Scientist: What is the target?

Colleague: An AP2 domain-containing protein from Hylemonella gracilis, possibly just one domain of it.

Scientist: The binder is a nanobody, and both chains are numbered sequentially.

Target: MNIHLENAFPVGKYLVSPLTRQTESGRYTAHVSIRSGRGQATHDRVLGFFPEFGTRESALQYAAVEGQRWLSQRHCNA

Starting binder: QVQLQESGGGLVQPGGSLRLSCAASGTTVGNLILGWYRQAPGKERELVASIAFEDYTYYAESVEGRFTISRDNVKNTLYLQMNSLKPEDTAMYYCRDFIRGSWGQGTQVTVSS

Co-folded model of the target and the binder:
Amino acid sequence: MNIHLENAFPVGKYLVSPLTRQTESGRYTAHVSIRSGRGQATHDRVLGFFPEFGTRESALQYAAVEGQRWLSQRHCNA
Amino acid sequence: QVQLQESGGGLVQPGGSLRLSCAASGTTVGNLILGWYRQAPGKERELVASIAFEDYTYYAESVEGRFTISRDNVKNTLYLQMNSLKPEDTAMYYCRDFIRGSWGQGTQVTVSS
Repeated sequence: MNIHLENAFPVGKYLVSPLTRQTESGRYTAHVSIRSGRGQATHDRVLGFFPEFGTRESALQYAAVEGQRWLSQRHCNA
Repeated sequence: QVQLQESGGGLVQPGGSLRLSCAASGTTVGNLILGWYRQAPGKERELVASIAFEDYTYYAESVEGRFTISRDNVKNTLYLQMNSLKPEDTAMYYCRDFIRGSWGQGTQVTVSS
């Protein structure tokens, strides 16, 4: 990930970063990094999702949507 | 490919208003996570506002209460309504697609007395 070309977007106090990796079969995995806090108090959580995708963009979009939904369902206050 | 084109910039007096537009092609704006960034001379681009799924919006503290981000799926266009403009808002404004990392070419906003 290039620092000045970030794909991360804010949801409340969290930074949501969709992630993908191409598998050996040419499909794309979907993961999302959800980060809050700073310094030693940062909290990172990475969610992995079951579906695989035919394009990088569809994997990233799925991960972004599911990451945002995860935050909404948890009522994350801290 | 998603292509983005900004418009609506210009010269305006302090306290004035402008509405920026970002026309998208290659997909519908309702399926995108989009944002407005700005870059003043000698500074790095900063996120001003973004709109995510279910119209979840974010605003930088410096513009909260003055700027409003929105999208129109019929016109396939992202908007930034800028009210109560200040000289500090002077910058090149860019529209961005967060998933693909695409940028528009920018539109200049200049706020001067």

Where is the site?

Colleague: It spans the target's Glu6 to Gly12, including a strand bearing Phe9, Pro10 and Val11, and a helical face from Arg56 to Gln68. Every structure and binding outcome here is computed from a modelled interface, not measured.

Scientist: The binder's Ile33 in CDR1 touches target Phe9, while in CDR3 Phe98 touches Ala8 and Phe9, and Arg100 touches Glu57. Does it bind better with threonine in place of Ile33, proline in place of Phe98 and lysine in place of Arg100?

Colleague: No, the prediction is far worse, with no reliable pose. Losing hydrophobic cover around Phe9 may matter, but the three changes can't be separated.

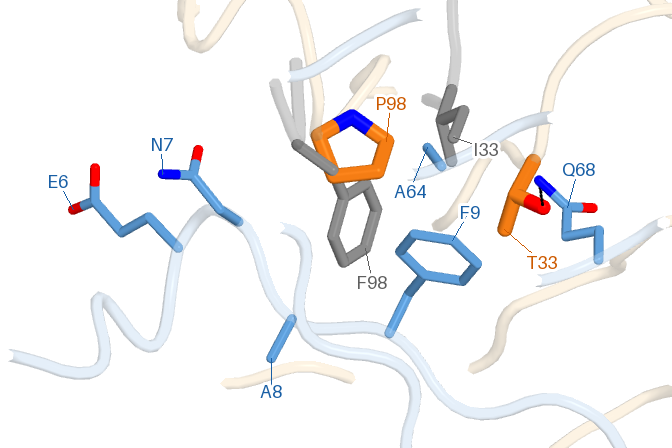
Proline in place of Phe98 and threonine in place of Ile33 near target Ala8 and Phe9, with old side chains gray, new ones orange and target residues blue. In every panel, a dashed line is a polar contact in that particular model; the description keeps to bonds found in a majority of the models.

Scientist: Binder Ile99 rests against target Leu60 and Gln61. What would you expect from methionine in place of Ile99?

Colleague: Probably much weaker binding, as the model finds no convincing placement. A flexible, unbranched chain may fit this helix less well than isoleucine.

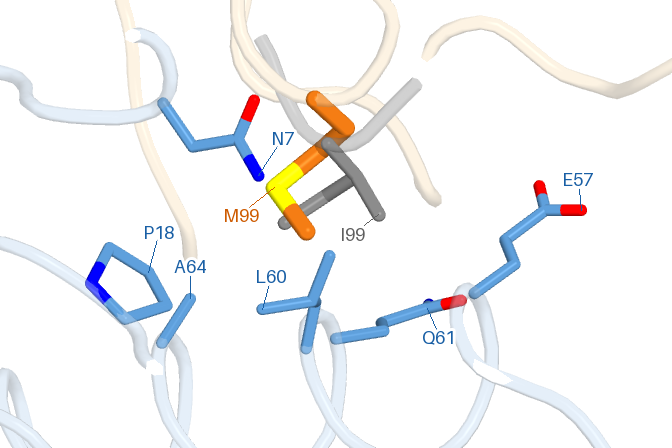
Methionine in place of Ile99, with target Leu60 and Gln61.

Scientist: In CDR2, Ala52 meets target Phe9. How does isoleucine in place of Ala52 affect the bound state?

Colleague: It is predicted to be greatly destabilised, and the pose becomes uncertain. There may be room for little more than a methyl group beside that ring.

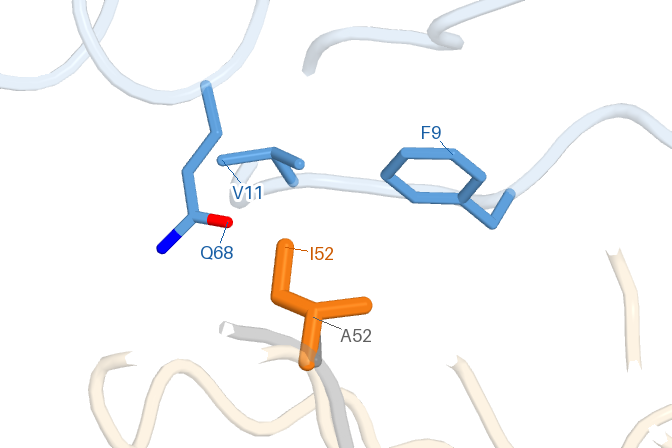
Isoleucine in place of Ala52, with target Phe9 and Val11.

Scientist: Asn31 has a backbone hydrogen bond with target Gln61, and Ile33 touches Phe9. Phe53 covers target Ala64, Val65 and Gln68, with a backbone bond to the last. Assume tryptophan in place of Asn31, threonine in place of Ile33 and threonine in place of Phe53. Is binding predicted to drop?

Colleague: Yes, sharply, leaving no dependable pose. The threonines remove nonpolar surface, though the bulky tryptophan could also be responsible.

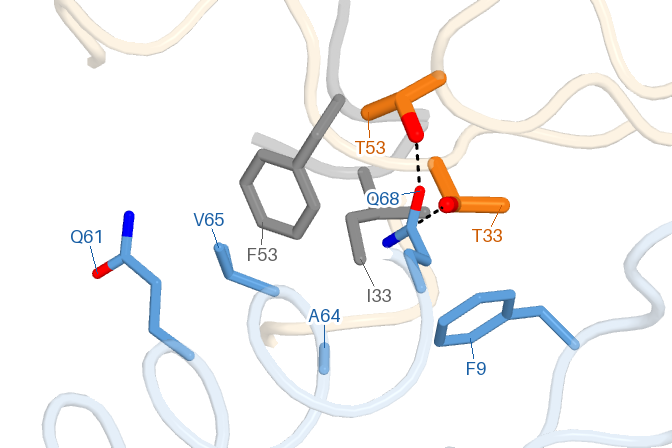
Threonine in place of Phe53 and of Ile33, with target Phe9, Ala64, Val65 and Gln68.

Scientist: Ile33 touches target Phe9, and Tyr58 in CDR2 touches Pro10. Would proline in place of Ile33 and histidine in place of Tyr58 bind any differently?

Colleague: Yes, more strongly in the prediction, making this the running best. Both contacts persist, and binder Leu32 now meets target Gln61 as Asn31 loses its bond there. Proline may stiffen CDR1 while stacking against Phe9, but this design alone can't assign credit.

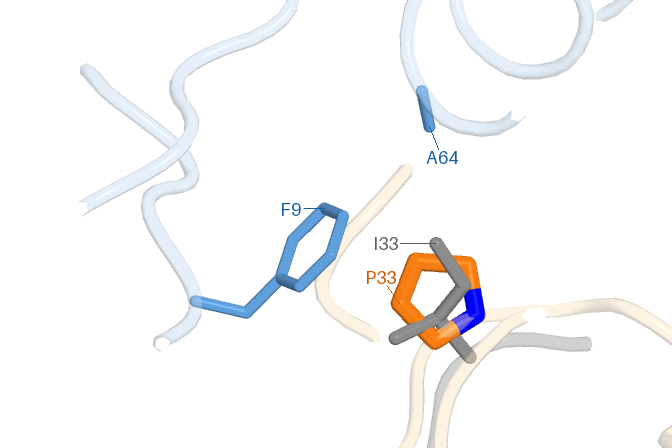
Proline in place of Ile33, with target Phe9 and Ala64.

Scientist: In CDR3, Arg96 now hydrogen-bonds to target Asn7, Arg100 touches Glu57, and Gly101 grazes Asn7. Can histidine in place of Arg96, serine in place of Arg100 and serine in place of Gly101 out-bind the running best?

Colleague: Yes, it is predicted to, and all three carry forward. His96 lies against target Glu6 and bonds to its backbone, Ser101 bonds to Asn7, and Ser100 has no lasting contact. Compact polar groups may suit this edge better than long arginines.

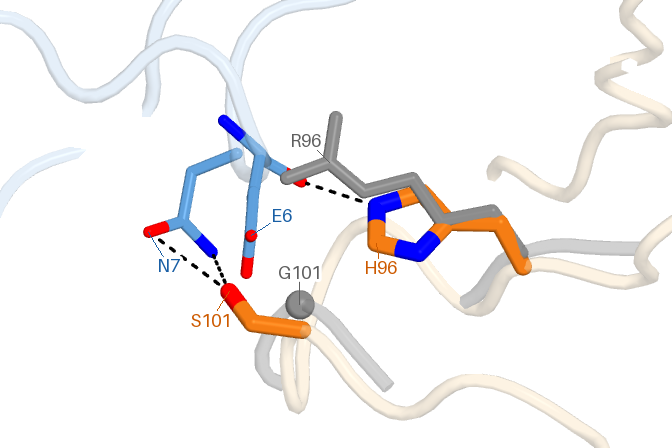
Histidine in place of Arg96 and serine in place of Gly101, with target Glu6 and Asn7.

Scientist: Ser50 in CDR2 just brushes target Pro10. Is binding better with tyrosine in place of Ser50?

Colleague: No, it is modelled as far worse, without a trustworthy pose. A large ring probably crowds the target strand.

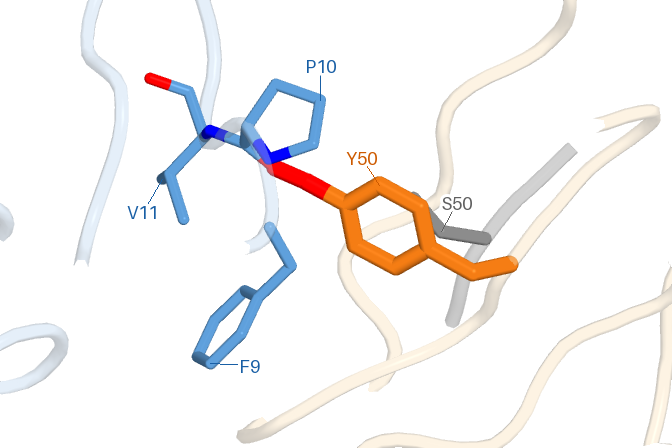
Tyrosine in place of Ser50, with target Phe9, Pro10 and Val11.

Scientist: Tyr56 in CDR2 lies against target Val11 and bonds to the Gly12 backbone. His58 touches Pro10, and Ser101 bonds to Asn7. What would glutamate in place of Tyr56, tyrosine in place of His58 and glycine in place of Ser101 do?

Colleague: Probably weaken binding. Tyr58 keeps the Pro10 contact, but Glu56 only skims the target. Gly101 loses the Asn7 bond, and the backbone bonds that binder Phe98 and Ile99 make to Asn7 in the running best go too. Either weakened patch could explain it.

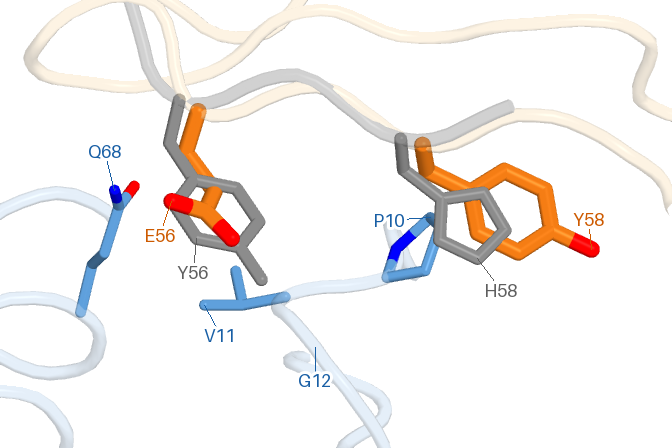
Glutamate in place of Tyr56 and tyrosine in place of His58, with target Pro10, Val11 and Gly12.

Scientist: Pro33 touches target Phe9 and Ala64, His58 touches Pro10, and Ser101 bonds to Asn7. How does the bound state respond to isoleucine in place of Pro33, tyrosine in place of His58 and glycine in place of Ser101?

Colleague: It is strongly destabilised in the model. Tyr58 still meets Pro10, but Ile33 reaches only Phe9, binder Leu32 leaves Gln61, and Gly101 and Phe98 lack bonds to Asn7. Both CDR1 and CDR3 seem less well seated.

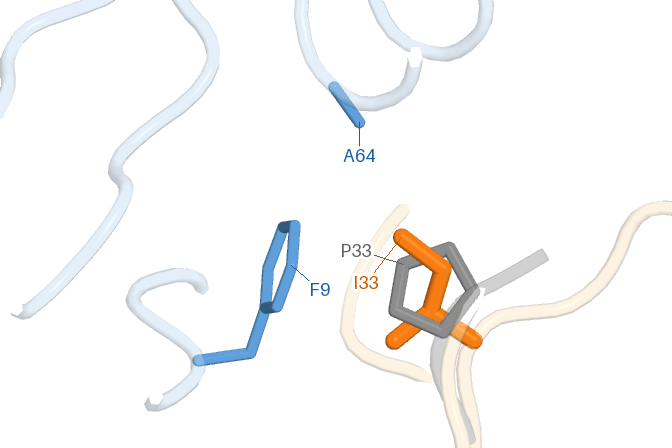
Isoleucine in place of Pro33, with target Phe9 and Ala64.

Scientist: Besides its backbone bond to target Asn7, Ile99 contacts Glu57, Leu60 and Gln61. With asparagine in place of Ile99, is binding predicted to drop?

Colleague: Yes, steeply, and no clear pose emerges. An amide probably suits Leu60 poorly, although methionine's result suggests that shape matters too.

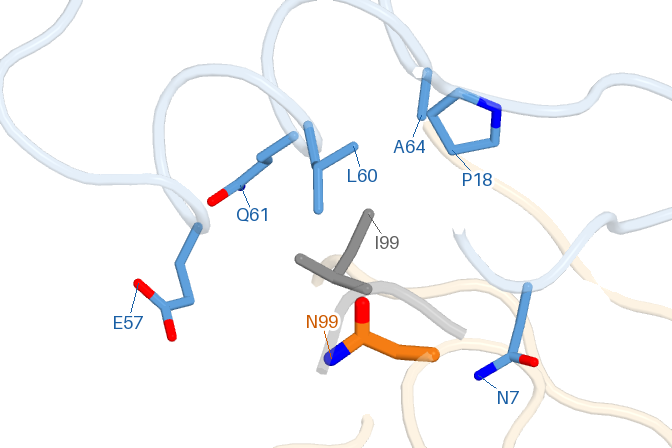
Asparagine in place of Ile99, with target Asn7, Glu57, Leu60 and Gln61.

Scientist: Phe53 covers target Val65, Gln68 and Arg69, Tyr56 engages Val11 and Gly12, and Phe98 spans Asn7 to Phe9. Would isoleucine in place of Phe53, phenylalanine in place of Tyr56 and methionine in place of Phe98 make a difference?

Colleague: Yes, predicted binding is much weaker. Ile53 stays on the helix, trading Arg69 for Ala64, and Met98 loses Ala8. Phe56, lacking a hydroxyl, makes no Gly12 bond and hardly reaches Val11. Any of these might contribute.

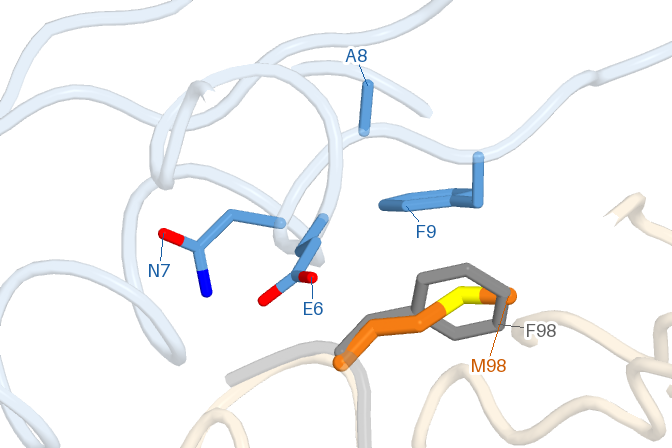
Methionine in place of Phe98, with target Asn7, Ala8 and Phe9.

Scientist: Asn31 now grazes target Val65, and Leu32 leans on Gln61. Can histidine in place of Asn31 and threonine in place of Leu32 beat the running best?

Colleague: No, the prediction is roughly a tie, so neither is kept. His31 gains a backbone bond to Gln61 while Thr32 loosens its contact there, which may balance out.

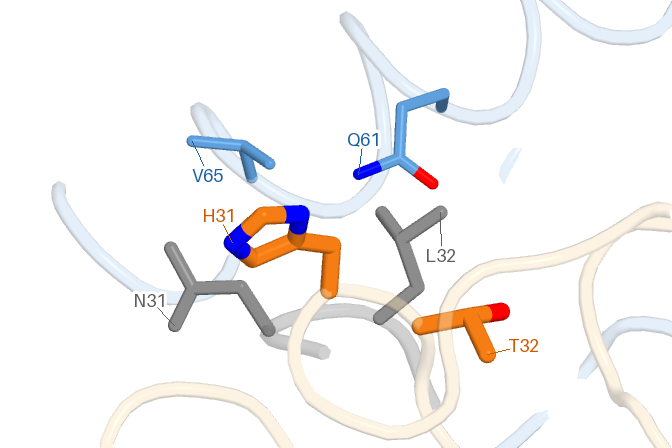
Threonine in place of Leu32 and histidine in place of Asn31, with target Gln61 and Val65.

Scientist: Pro33 meets target Phe9 and Ala64, His96 bonds to Glu6, and Ser101 to Asn7. Is binding better with isoleucine in place of Pro33, arginine in place of His96 and glycine in place of Ser101?

Colleague: No, it is expected to be far worse. Ile33 misses Ala64, Arg96 bonds to Asn7 instead of Glu6, and Gly101 makes no bond. These reversions probably undo parts of both earlier gains.

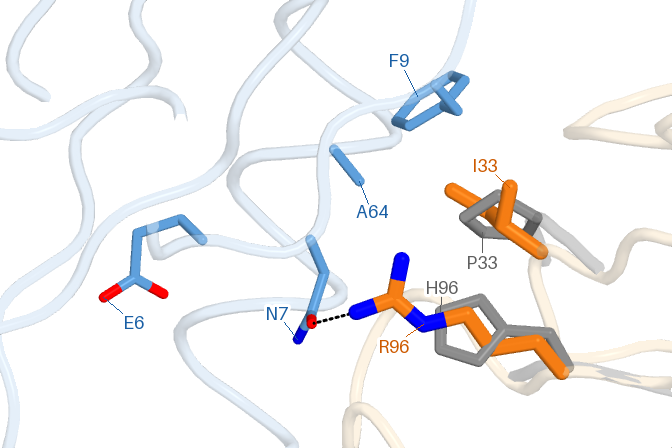
Isoleucine in place of Pro33 and arginine in place of His96, with target Glu6, Asn7, Phe9 and Ala64.

Scientist: Pro33 and Ser101 have those same contacts, and Phe53 covers target Val65, Gln68 and Arg69. What do you expect from valine in place of Pro33, tyrosine in place of Phe53 and glycine in place of Ser101?

Colleague: Probably weaker binding. Tyr53 adds a hydrogen bond to Arg69, but Val33 misses Ala64, and binder residues 98, 99 and 101 all lose their bonds to Asn7. Those losses apparently outweigh the addition.

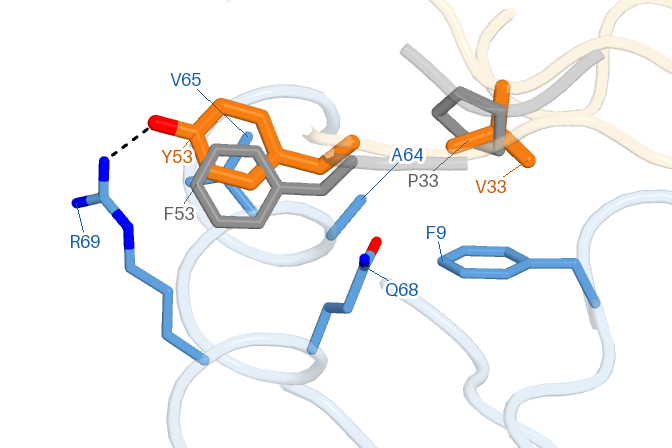
Tyrosine in place of Phe53 and valine in place of Pro33, with target Phe9, Ala64, Gln68 and Arg69.

Scientist: Leu32 touches target Gln61, and Phe98 covers Asn7 to Phe9, with a backbone bond to Asn7. How would you characterise the bound state with isoleucine in place of Leu32 and tryptophan in place of Phe98?

Colleague: Destabilised, by prediction. Ile32 keeps Gln61, and Trp98 bonds to the backbones of target Glu6 and Ala8, but neither it nor Ile99 bonds to Asn7 any longer. The larger ring may displace CDR3.

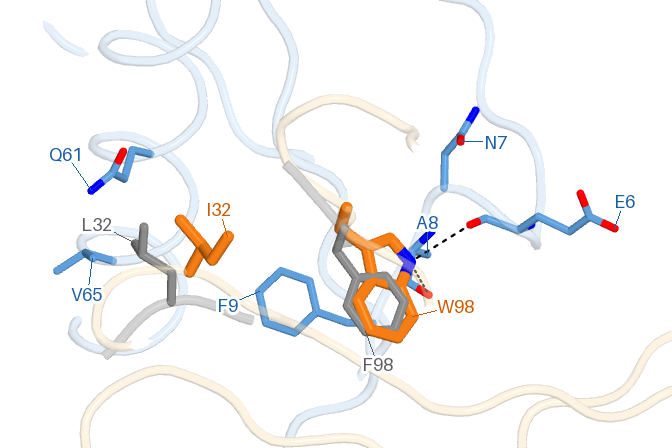
Tryptophan in place of Phe98 and isoleucine in place of Leu32, with target Glu6 to Phe9 and Gln61.

Scientist: Tyr56 engages target Val11 and Gly12, and Ile99 engages Asn7, Glu57, Leu60 and Gln61. Assume glutamate in place of Tyr56 and leucine in place of Ile99. Does predicted binding fall?

Colleague: Yes, a long way. Glu56 again makes only glancing contact, and Leu99 loses Glu57 and the Asn7 bond. Isoleucine's branching near the backbone may matter, though the glutamate clouds that inference.

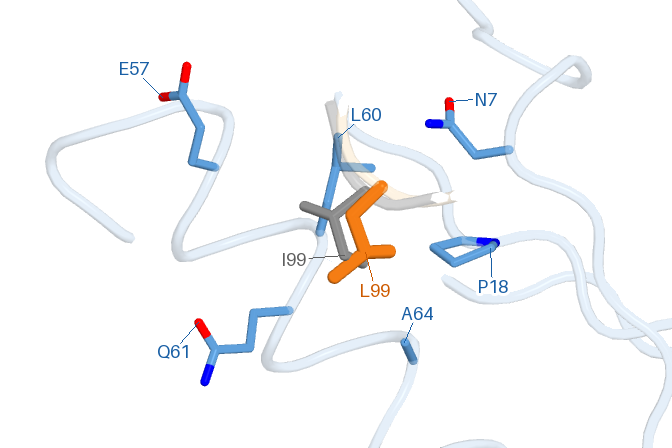
Leucine in place of Ile99, with target Asn7, Glu57, Leu60 and Gln61.

Scientist: Pro33 touches target Phe9 and Ala64. Would alanine in place of Pro33, alone, alter binding?

Colleague: Yes, it is computed to be much weaker. Ala33 keeps only Phe9, and binder Leu32 leaves Gln61 as Asn31 regains its bond there. This isolates proline's value, which plausibly lies in both filling the space and shaping the loop.

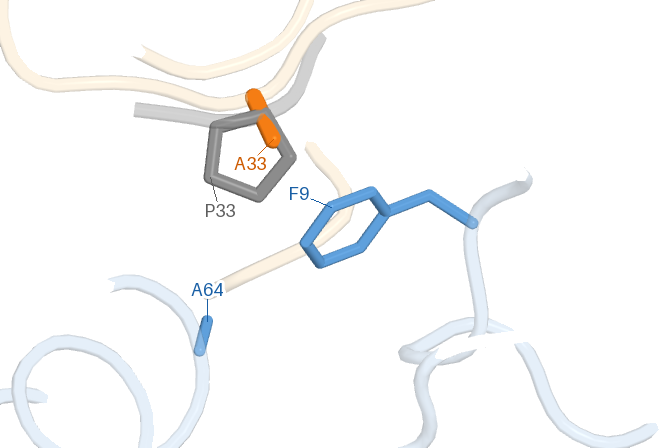
Alanine in place of Pro33, with target Phe9 and Ala64.

Scientist: Leu32 rests against target Gln61. Can proline in place of Leu32 out-bind the running best?

Colleague: Yes, by prediction, and it becomes the running best. Pro32 scarcely meets Gln61, but binder Val29 now contacts Glu57 and Gln61, and Gly30 makes a backbone bond to Gln61. The proline seems to steer its neighbours onto the helix.

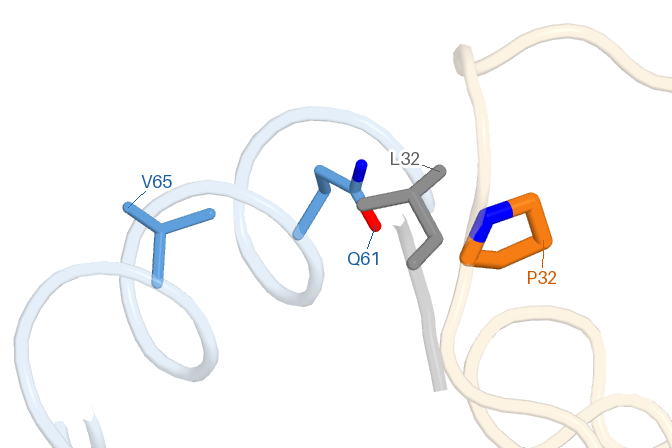
Proline in place of Leu32, with target Gln61 and Val65.

Scientist: His58 sits against target Pro10. Is binding better with tyrosine in place of His58?

Colleague: No, predicted binding is about the same, so histidine stays. Either ring covers Pro10, suggesting that Pro33 drove their earlier joint gain.

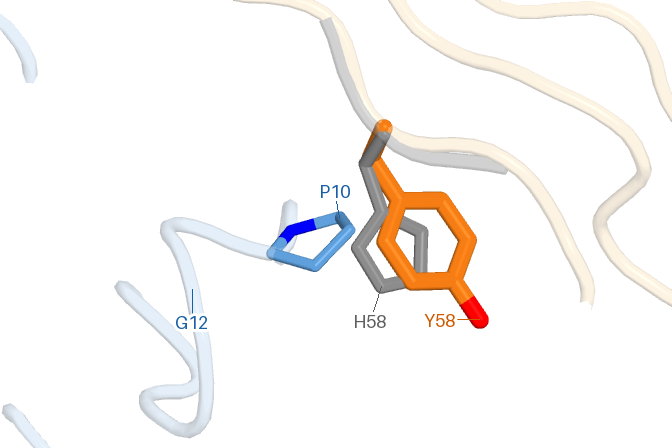
Tyrosine in place of His58, with target Pro10 and Gly12.

Scientist: Which design is best overall?

Colleague: The one carrying Pro32, Pro33, His58, His96, Ser100 and Ser101. It has a confidently modelled interface and is predicted to bind far better than the start.

Final binder: QVQLQESGGGLVQPGGSLRLSCAASGTTVGNPPLGWYRQAPGKERELVASIAFEDYTHYAESVEGRFTISRDNVKNTLYLQMNSLKPEDTAMYYCHDFISSSWGQGTQVTVSS

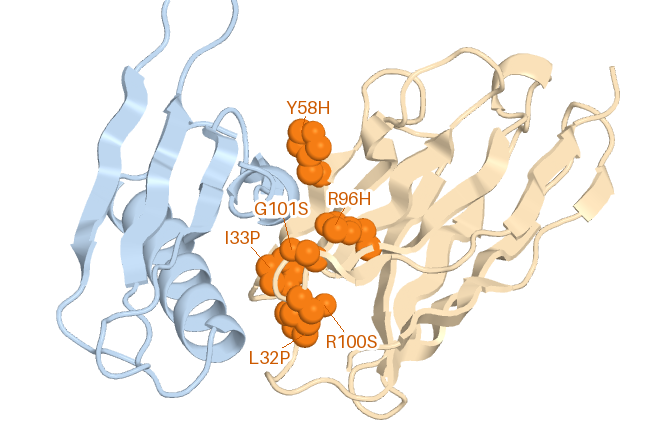
The final complex, with the target pale blue, the binder pale orange and side chains that differ from the start as orange spheres.

Scientist: So what does this target want?

Colleague: The predictions favor surrounding target Phe9 with binder Pro33, a small Ala52 and Phe98. Along the strand, they favor histidine or tyrosine at 58, beside framework Leu47 on Pro10, and Tyr56 for Val11 and Gly12. On the helix they favor Ile99 and Phe53, with Pro32 apparently positioning Val29 and Gly30 at Gln61. At Glu6 and Asn7, they favor compact hydrogen-bonding His96 and Ser101, supported by the CDR3 backbone. The evidence for 53, 56, 96, 98 and 101 comes only from combined changes.

They argue against bulk at 50 or 52, replacing Pro33 or Ile99, and chasing a new hydrogen bond at the expense of those to Asn7.